# Side-chain choices for a nanobody against a bacterial SRPBCC protein

The target was a bacterial protein of the SRPBCC family: MSPIKITRTINSPANIVFNTVADISQFSEAIPHITKVEFLTDQKSGVGTRFIETRLMRGKEASTELEVTEYVENERIRLVTDNHGSVWDTVFTVSQQGEKTELVMIMDSKPYKLIPKLTYPLIKGIIAKAVESDMDSVKQFCEQKVSD

The site centred on target residues 23 to 39, which run through a short helix and a loop into a strand. It also took in residues around 56 to 61 and the helix near the C-terminus.

The starting binder was a 125-residue nanobody: EVQLVESGGGVVQPGGSLRLSCAASGFTLSRYFMYWYRQAAGIERELIAAISMTGELVYVDSVKGRFTISRDNSENTMYLQMNSLRAEDTGLYYCARKRRVRSGEDSSRDNFYSWGQGTLVTVSS

Modelled complex:
């Protein structure tokens, strides 16, 4: 199955963009649909950080446990969740492009149970639209901070 | 520093309308995602609505079509227009802004937001 890939060019330094997506509290501040974050680990950043993120989804709150599996400061962060018979794997990568920053999100789903294998094509468009919105929100958040 | 002051609550008949205000000071309201929560007696606060920095509006199902969130950037004030009120809408209404949870704080909803003091809405016949 092909992953969801979304790219944004952001008028903000790479360290601000990276911190917005990689600092879990700051990411939640930037995304209006995230209504709660609860850390399951004492650490709040870096590989092995686990947390529950609650989102408002189509008028209802839904919670998901995530784990940070890769963390390279100012460069990339990887988060993984196992949700309803699928493993979801998300990577944010930032790179400085002159005075702007390129933010790339790649989200892959590896269903291992039958029902998620059959339903993934139907929900992929819904998920892609939601993460496009998230990426737009990150861009706006980062660009407003620079205007400080 | 950050202050939020709700007003406009009161007693209203079922089917009636109220408009709540949330006056913000210590920050520019339009630079933050702003939220309305409500709390009935004996229940934890529940999300009602939110407005993004760009004006995107989000509602929970129980209020969708009846409540409208808006803001006036020149007055640094957010509003909640509540129409077709029901008895179940009775409660203490809070506006909120997200804040970064500090080291040593738990990540409960109380610490995830800066809160106002609330304004009471009573819907009774």
């Amino acid at each position: 199955m092909s992953p969801i890939k979304i790219t944004r060019t952001i008028n903000s330094p790479a360290n601000i963009v990276f911190n917005t997506v990689a600092d879990i509290s700051q990411f939640s501040e930037a995304i209006p649909h995230i209504t709660k974050v609860e850390f399951l680990t004492d650490q709040k950043s870096g590989v092995g950080t686990r947390f529950i993120e609650t989102r408002l989804m189509r008028g209802k709150e839904a919670s998901t446990e995530l784990e940070v599996t890769e963390y390279v400061e100012n460069e990339r962060i990887r988060l993984v969740t196992d949700n309803h018979g699928s493993v979801w794997d998300t990577v944010f990568t930032v790179s400085q492009q002159g005075e702007k920053t390129e933010l790339v999100m790649i989200m892959d789903s590896k269903p291992y149970k039958l029902i998620p294998k059959l339903t993934y094509p139907l929900i992929k468009g819904i998920i892609a639209k939601a993460v496009e919105s998230d990426m737009d929100s990150v861009k706006q958040f980062c660009e407003q901070k620079v205007s400080d | 520093e950050v202050q939020l002051v709700e007003s406009g609550g009161g007693v209203v008949q079922p089917g009636g309308s109220l408009r709540l205000s949330c006056a913000a000071s210590g920050f520019t309201l339009s630079r933050y995602f702003m939220y309305w929560y409500r709390q009935a007696a004996g229940i934890e606060r529940e999300l009602i609505a939110a407005i993004s920095m760009t004006g995107e509006l989000v509602y929970v199902d129980s209020v969708k079509g009846r409540f409208t969130i808006s803001r006036d950037n020149s007055e640094n004030t957010m509003y909640l227009q509540m129409n077709s009120l029901r008895a179940e809408d009775t409660g203490l209404y809070y506006c909120a802004r997200k804040r970064r949870v500090r080291s040593g704080e738990d990540s409960s909803r109380d610490n995830f937001y800066s809160w106002g003091q609330g304004t009471l809405v009573t819907v009774s016949s």

Residues are numbered sequentially along each chain, without an antibody scheme. All structures and binding outcomes were computational estimates, and none was measured.

## 1. K98R

According to the model, K98R likely diminished binding relative to the starting design. In CDR3, K98 had hydrogen-bonded to the backbone of target S28, I31 and I34 while resting against S28 and E29. With arginine, the complex could not be placed reliably, so any misfit of the larger group remained conjecture. Lysine stayed.

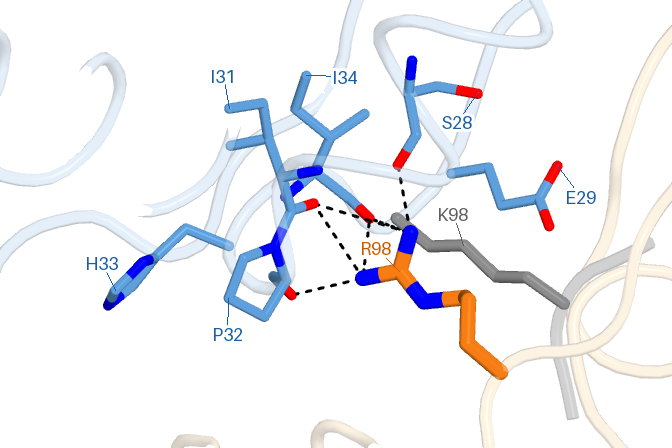
K98R is shown by target S28, I31 and I34, with the old side chain gray, the new one orange and target residues blue. Only one of the repeated predictions is pictured each time, with dashes for its possible hydrogen bonds; the text follows the consensus of the predictions, so the two can differ.

## 2. F33H

F33H likely made the nanobody a far tighter binder than the start. In CDR1, F33 had lain against target E29, A30, I31 and P32. Histidine kept the P32 contact and hydrogen-bonded to the A30 backbone, suggesting that a compact polar ring suited this spot. Elsewhere, binder R100 traded its salt bridge with target D23 for contact with E29, while binder S103 and D106 engaged target D23 and K44, respectively. This variant became the incumbent, the best design so far.

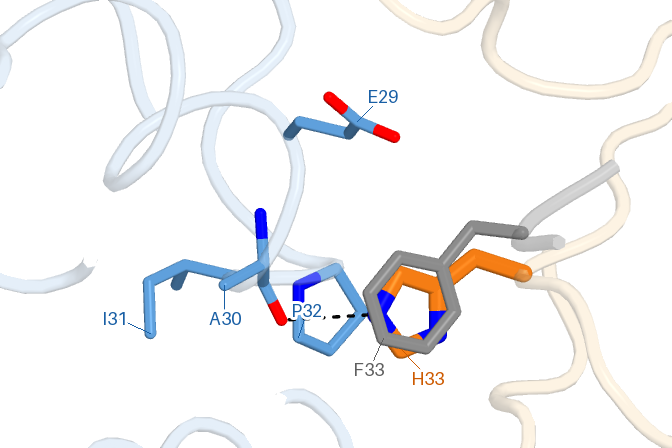
F33H is shown beside target E29, A30, I31 and P32.

## 3. Y35R

After Y35R, the modelled interface was far less stable than the incumbent's. Y35 in CDR1 had hydrogen-bonded to the backbone of target P32. The arginine variant gave no dependable structure, but a flexible, charged chain may have been a poor substitute for a hydroxyl held on a rigid ring. Tyrosine was retained.

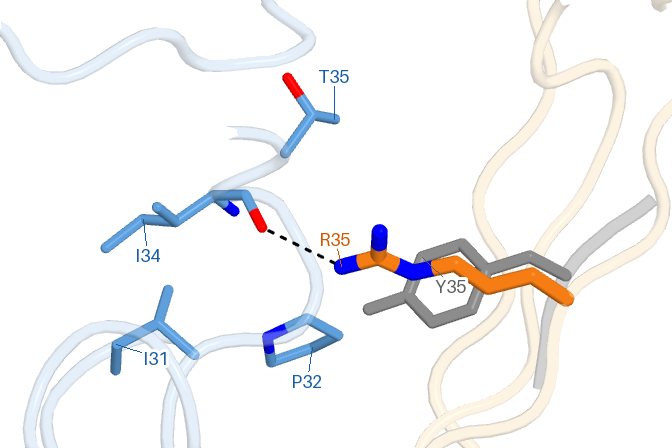
Y35R is shown with target I31, P32, I34 and T35.

## 4. H33R

H33R gave a binder predicted to be far looser than the incumbent. Binder H33 had touched target P32 and bonded to the A30 backbone, whereas no trustworthy arrangement emerged for arginine. Since arginine also donates hydrogen bonds, size, shape or charge presumably mattered as well. Histidine remained.

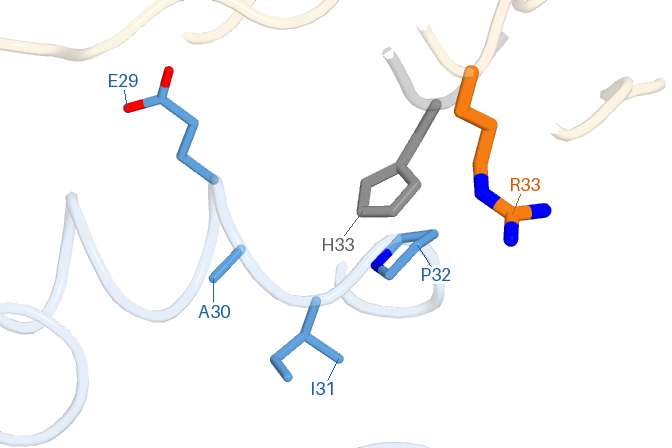
H33R is shown near target E29 through P32.

## 5. M53F

M53F probably left the nanobody binding less tightly in the model. Methionine and phenylalanine at this CDR2 position both lay against target Q140 and F141, so the contacts did not explain the loss. A rigid ring may have adapted less well to the helix surface. The swap was dropped.

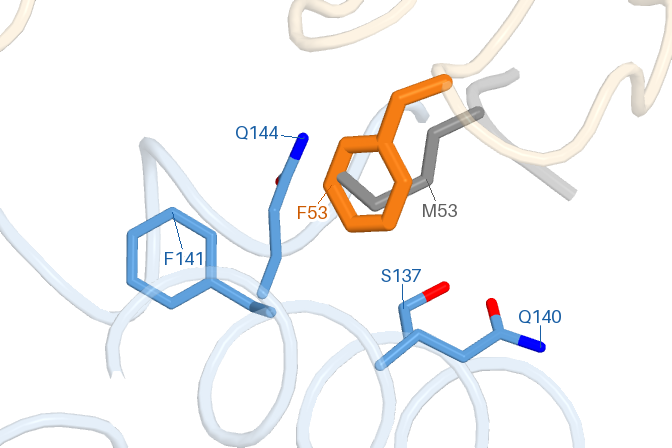
M53F is shown against target S137, Q140, F141 and Q144.

## 6. V58I

V58I greatly improved predicted binding. In CDR2, valine had touched target H33 and L56. Isoleucine kept both and also reached P32, while binder V60 gained contact with L56. The extra carbon plausibly filled space between these two parts of the site. V58I joined F33H in the incumbent.

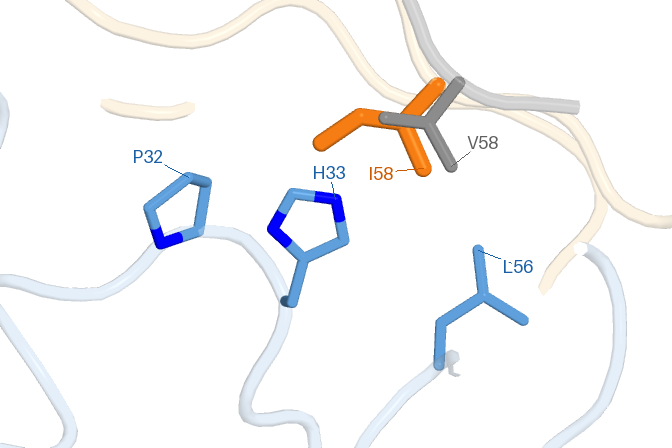
V58I is shown among target P32, H33 and L56.

## 7. S107L

By the model's account, S107L likely had little effect on binding. S107 in CDR3 had only grazed target V37. Leucine lay against S25 and V37 and formed a backbone-to-backbone hydrogen bond with V37. Other contacts shifted, and losses such as the bond from binder S103 to target D23 may have offset the gains. The incumbent stood.

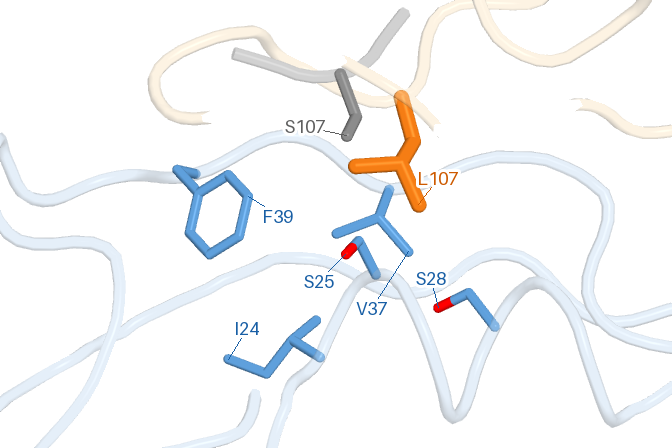
S107L is shown near target S25, V37 and F39.

## 8. S107Y

S107Y likely made the binder neither tighter nor looser than the incumbent. Where serine had made little contact, tyrosine spread over target I24, S25, V37 and F39, with hydrogen bonds to the S25 and V37 backbones. Binder S103 again lost target D23. A broader footprint brought no predicted benefit, and serine stayed.

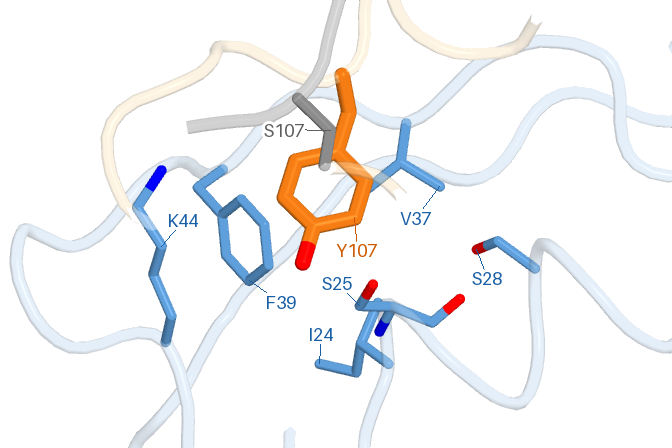
S107Y is shown with target I24, S25, V37 and F39.

## 9. M53R

After M53R, the computed interface was about as stable as before. Methionine's packing against target Q140 and F141, and its backbone bond to Q140, gave way to a hydrogen bond with Q144. Binder E56 lost its bond to target S133, while binder S107 gained contacts with E38 and F39. These exchanges may have balanced out, and M53 was kept.

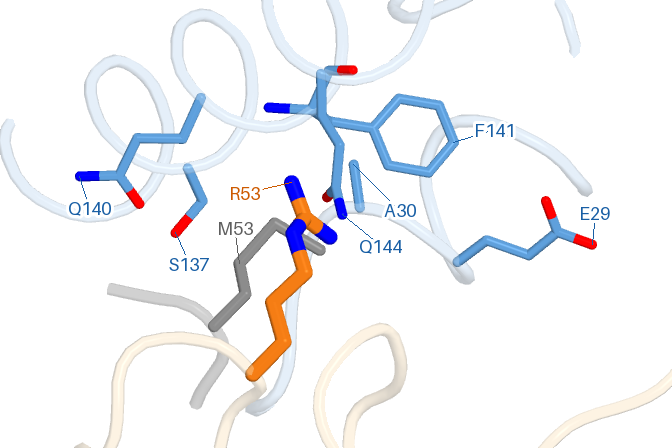
M53R is shown beside target Q140, F141 and Q144.

## 10. I58T

I58T produced a binder expected to be looser than the incumbent. Threonine retained target L56 but lost P32 and H33, and binder V60 also parted from L56. Together with the valine comparison, this suggested that the position needed enough nonpolar bulk to span the patch. Isoleucine remained.

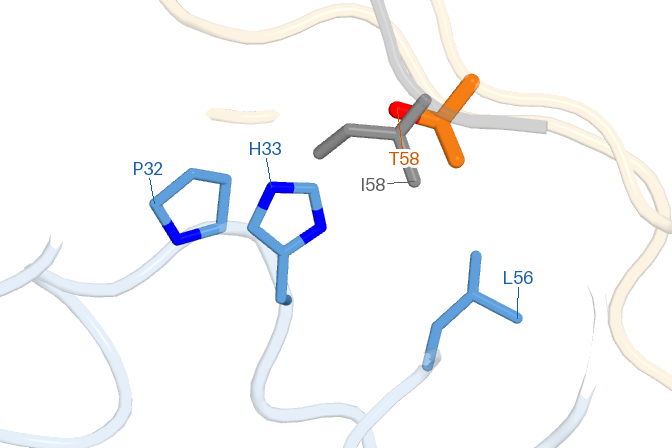
I58T is shown with target P32, H33 and L56.

## 11. R31T

R31T probably left the nanobody holding the target less tightly in the model. R31 in CDR1 had formed a salt bridge with target D148 and hydrogen-bonded to the Q144 backbone. Threonine lost both, although it still touched Q144 and bonded to it through its own backbone. Arginine's reach and charge both seemed useful, and it was retained.

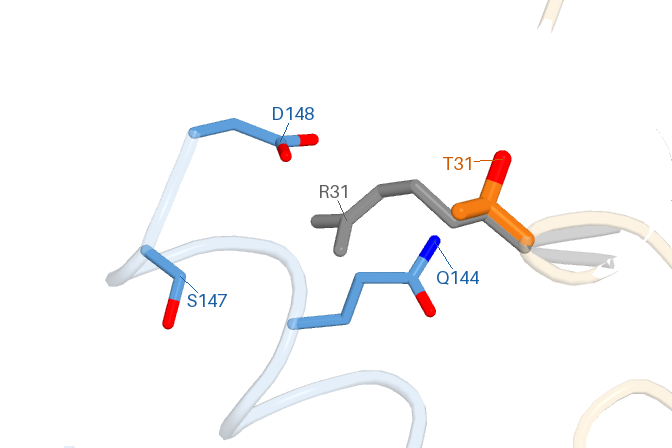
R31T is shown near target Q144, S147 and D148.

## 12. R100I

R100I had essentially no effect on predicted binding. R100 in CDR3 had rested on target Q26 and E29, but close to the like charge of K145. Isoleucine only brushed E29. Relief of that repulsion may have compensated for the lost packing. The incumbent was unchanged.

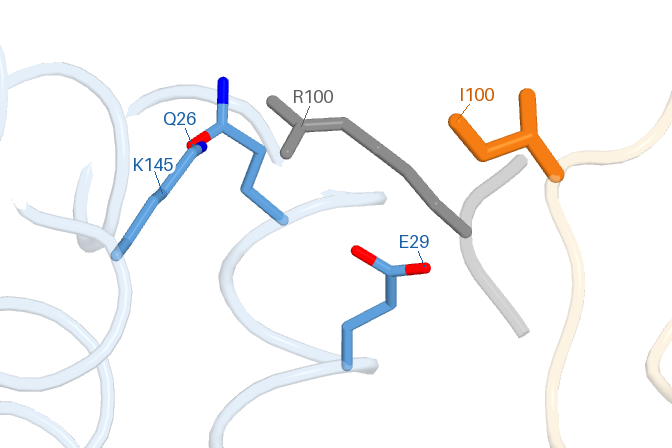
R100I is shown with target Q26, E29 and K145.

## 13. F112L

The model indicated that F112L likely enhanced binding. In CDR3, phenylalanine had contacted target S28, I34 and T35, whereas leucine touched only T35. The contacts did not account for the gain, though the smaller side chain may have fitted more easily beside the strand. F112L was carried forward with F33H and V58I.

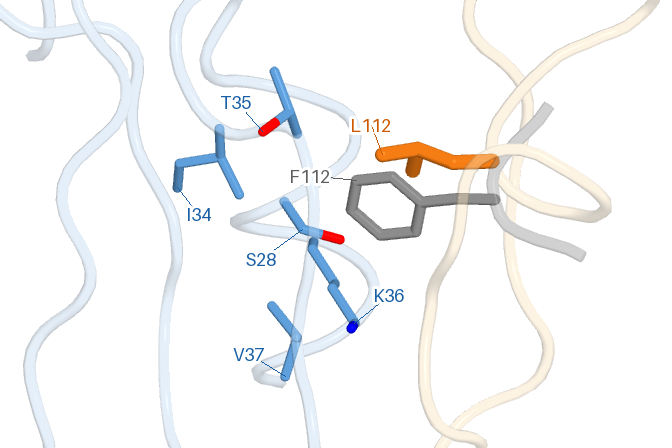
F112L is shown beside target S28, I34 and T35.

## 14. R102L

R102L likely made the binder looser than the new incumbent. The backbone of R102 in CDR3 had hydrogen-bonded to target S25, and leucine made no lasting contact. Binder V101 picked up a bond to S25, but binder S103 lost target D23 and binder D106 lost E38 and F39. The swap may therefore have acted through the shape of the loop. It was not kept.

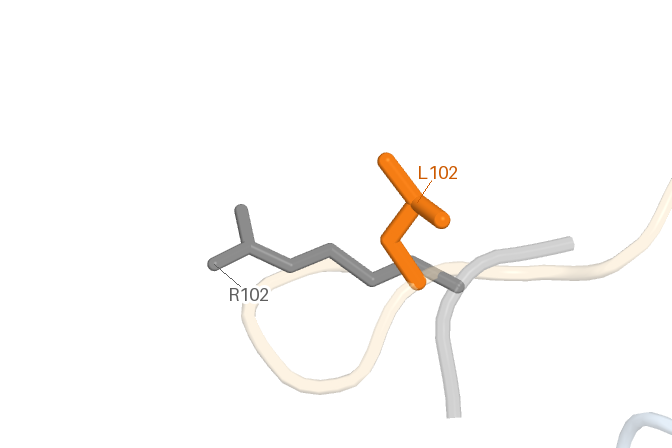
R102L is shown with no target residue near enough to draw.

## 15. K98R

With K98R now made in the three-swap incumbent, the modelled interface was plausibly as stable as before. Arginine kept lysine's bonds to the backbone of target S28, I31 and I34 and added E29 and P32. Possibly offsetting this, binder L47 lost target L56 and binder R109 lost its salt bridge with E61. The contrast with the first variant suggested that tolerance for arginine depended on the surrounding design. Lysine stayed.

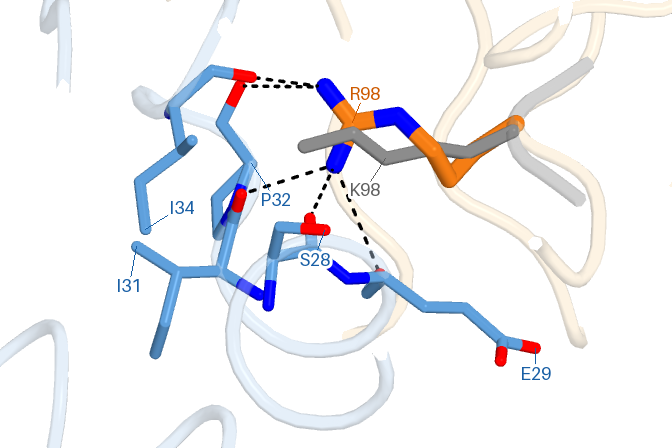
K98R is shown among target S28, E29, I31, P32 and I34.

## 16. H33Q

H33Q greatly weakened predicted binding. Glutamine still touched target P32 but lacked histidine's hydrogen bond to the A30 backbone, and binder R102 and D106 also lost contacts. With phenylalanine and arginine faring poorly too, the position appeared to need both a compact ring and a well-placed donor. Histidine was retained.

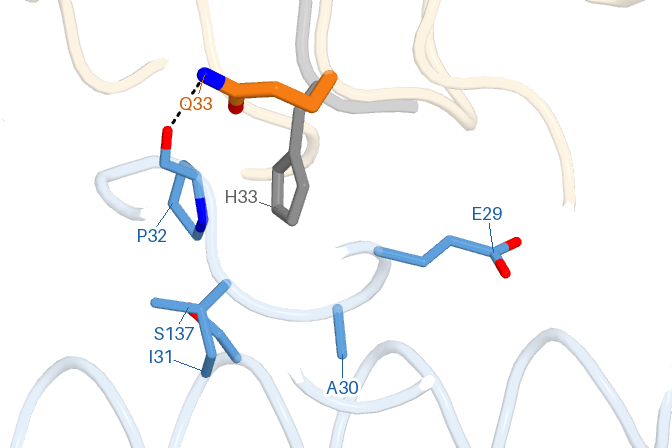
H33Q is shown near target E29, A30, I31 and P32.

## The final design and what the predictions favored

The best design carried F33H, V58I and F112L: EVQLVESGGGVVQPGGSLRLSCAASGFTLSRYHMYWYRQAAGIERELIAAISMTGELIYVDSVKGRFTISRDNSENTMYLQMNSLRAEDTGLYYCARKRRVRSGEDSSRDNLYSWGQGTLVTVSS

It was predicted to bind far better than the start, with a confidently modelled interface.

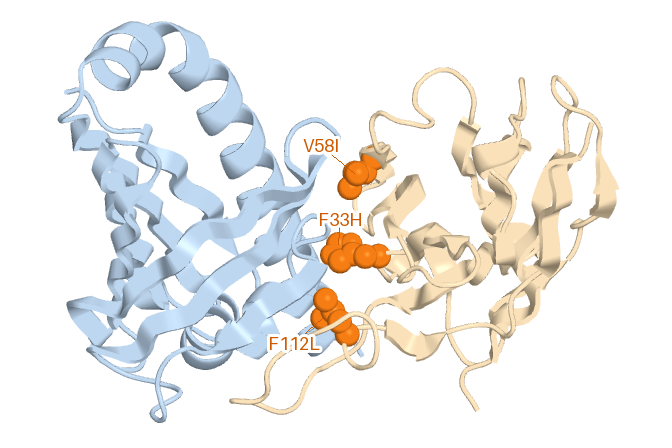
The final complex is shown with the target pale blue, the binder pale orange, and binder H33, I58 and L112 as orange spheres.

The predictions favored a binder that hydrogen-bonded to the target backbone from S28 to I34, using histidine at binder position 33, tyrosine at 35 and lysine at 98. Beside this polar core, they preferred isoleucine at 58 to span target P32, H33 and L56, and leucine over phenylalanine at 112. Arginine was favored at 31, where it reached target D148, and at 102, where it may have supported the CDR3 conformation.

Binder positions 100 and 107 tolerated the swaps tried, and 53 accepted either methionine or arginine, both long and flexible. The predictions argued against phenylalanine, arginine or glutamine at 33, arginine at 35, phenylalanine at 53, smaller residues at 58, threonine at 31 and leucine at 102. Arginine at 98 was at best neutral, and extra contacts alone were no reliable guide to tighter predicted binding.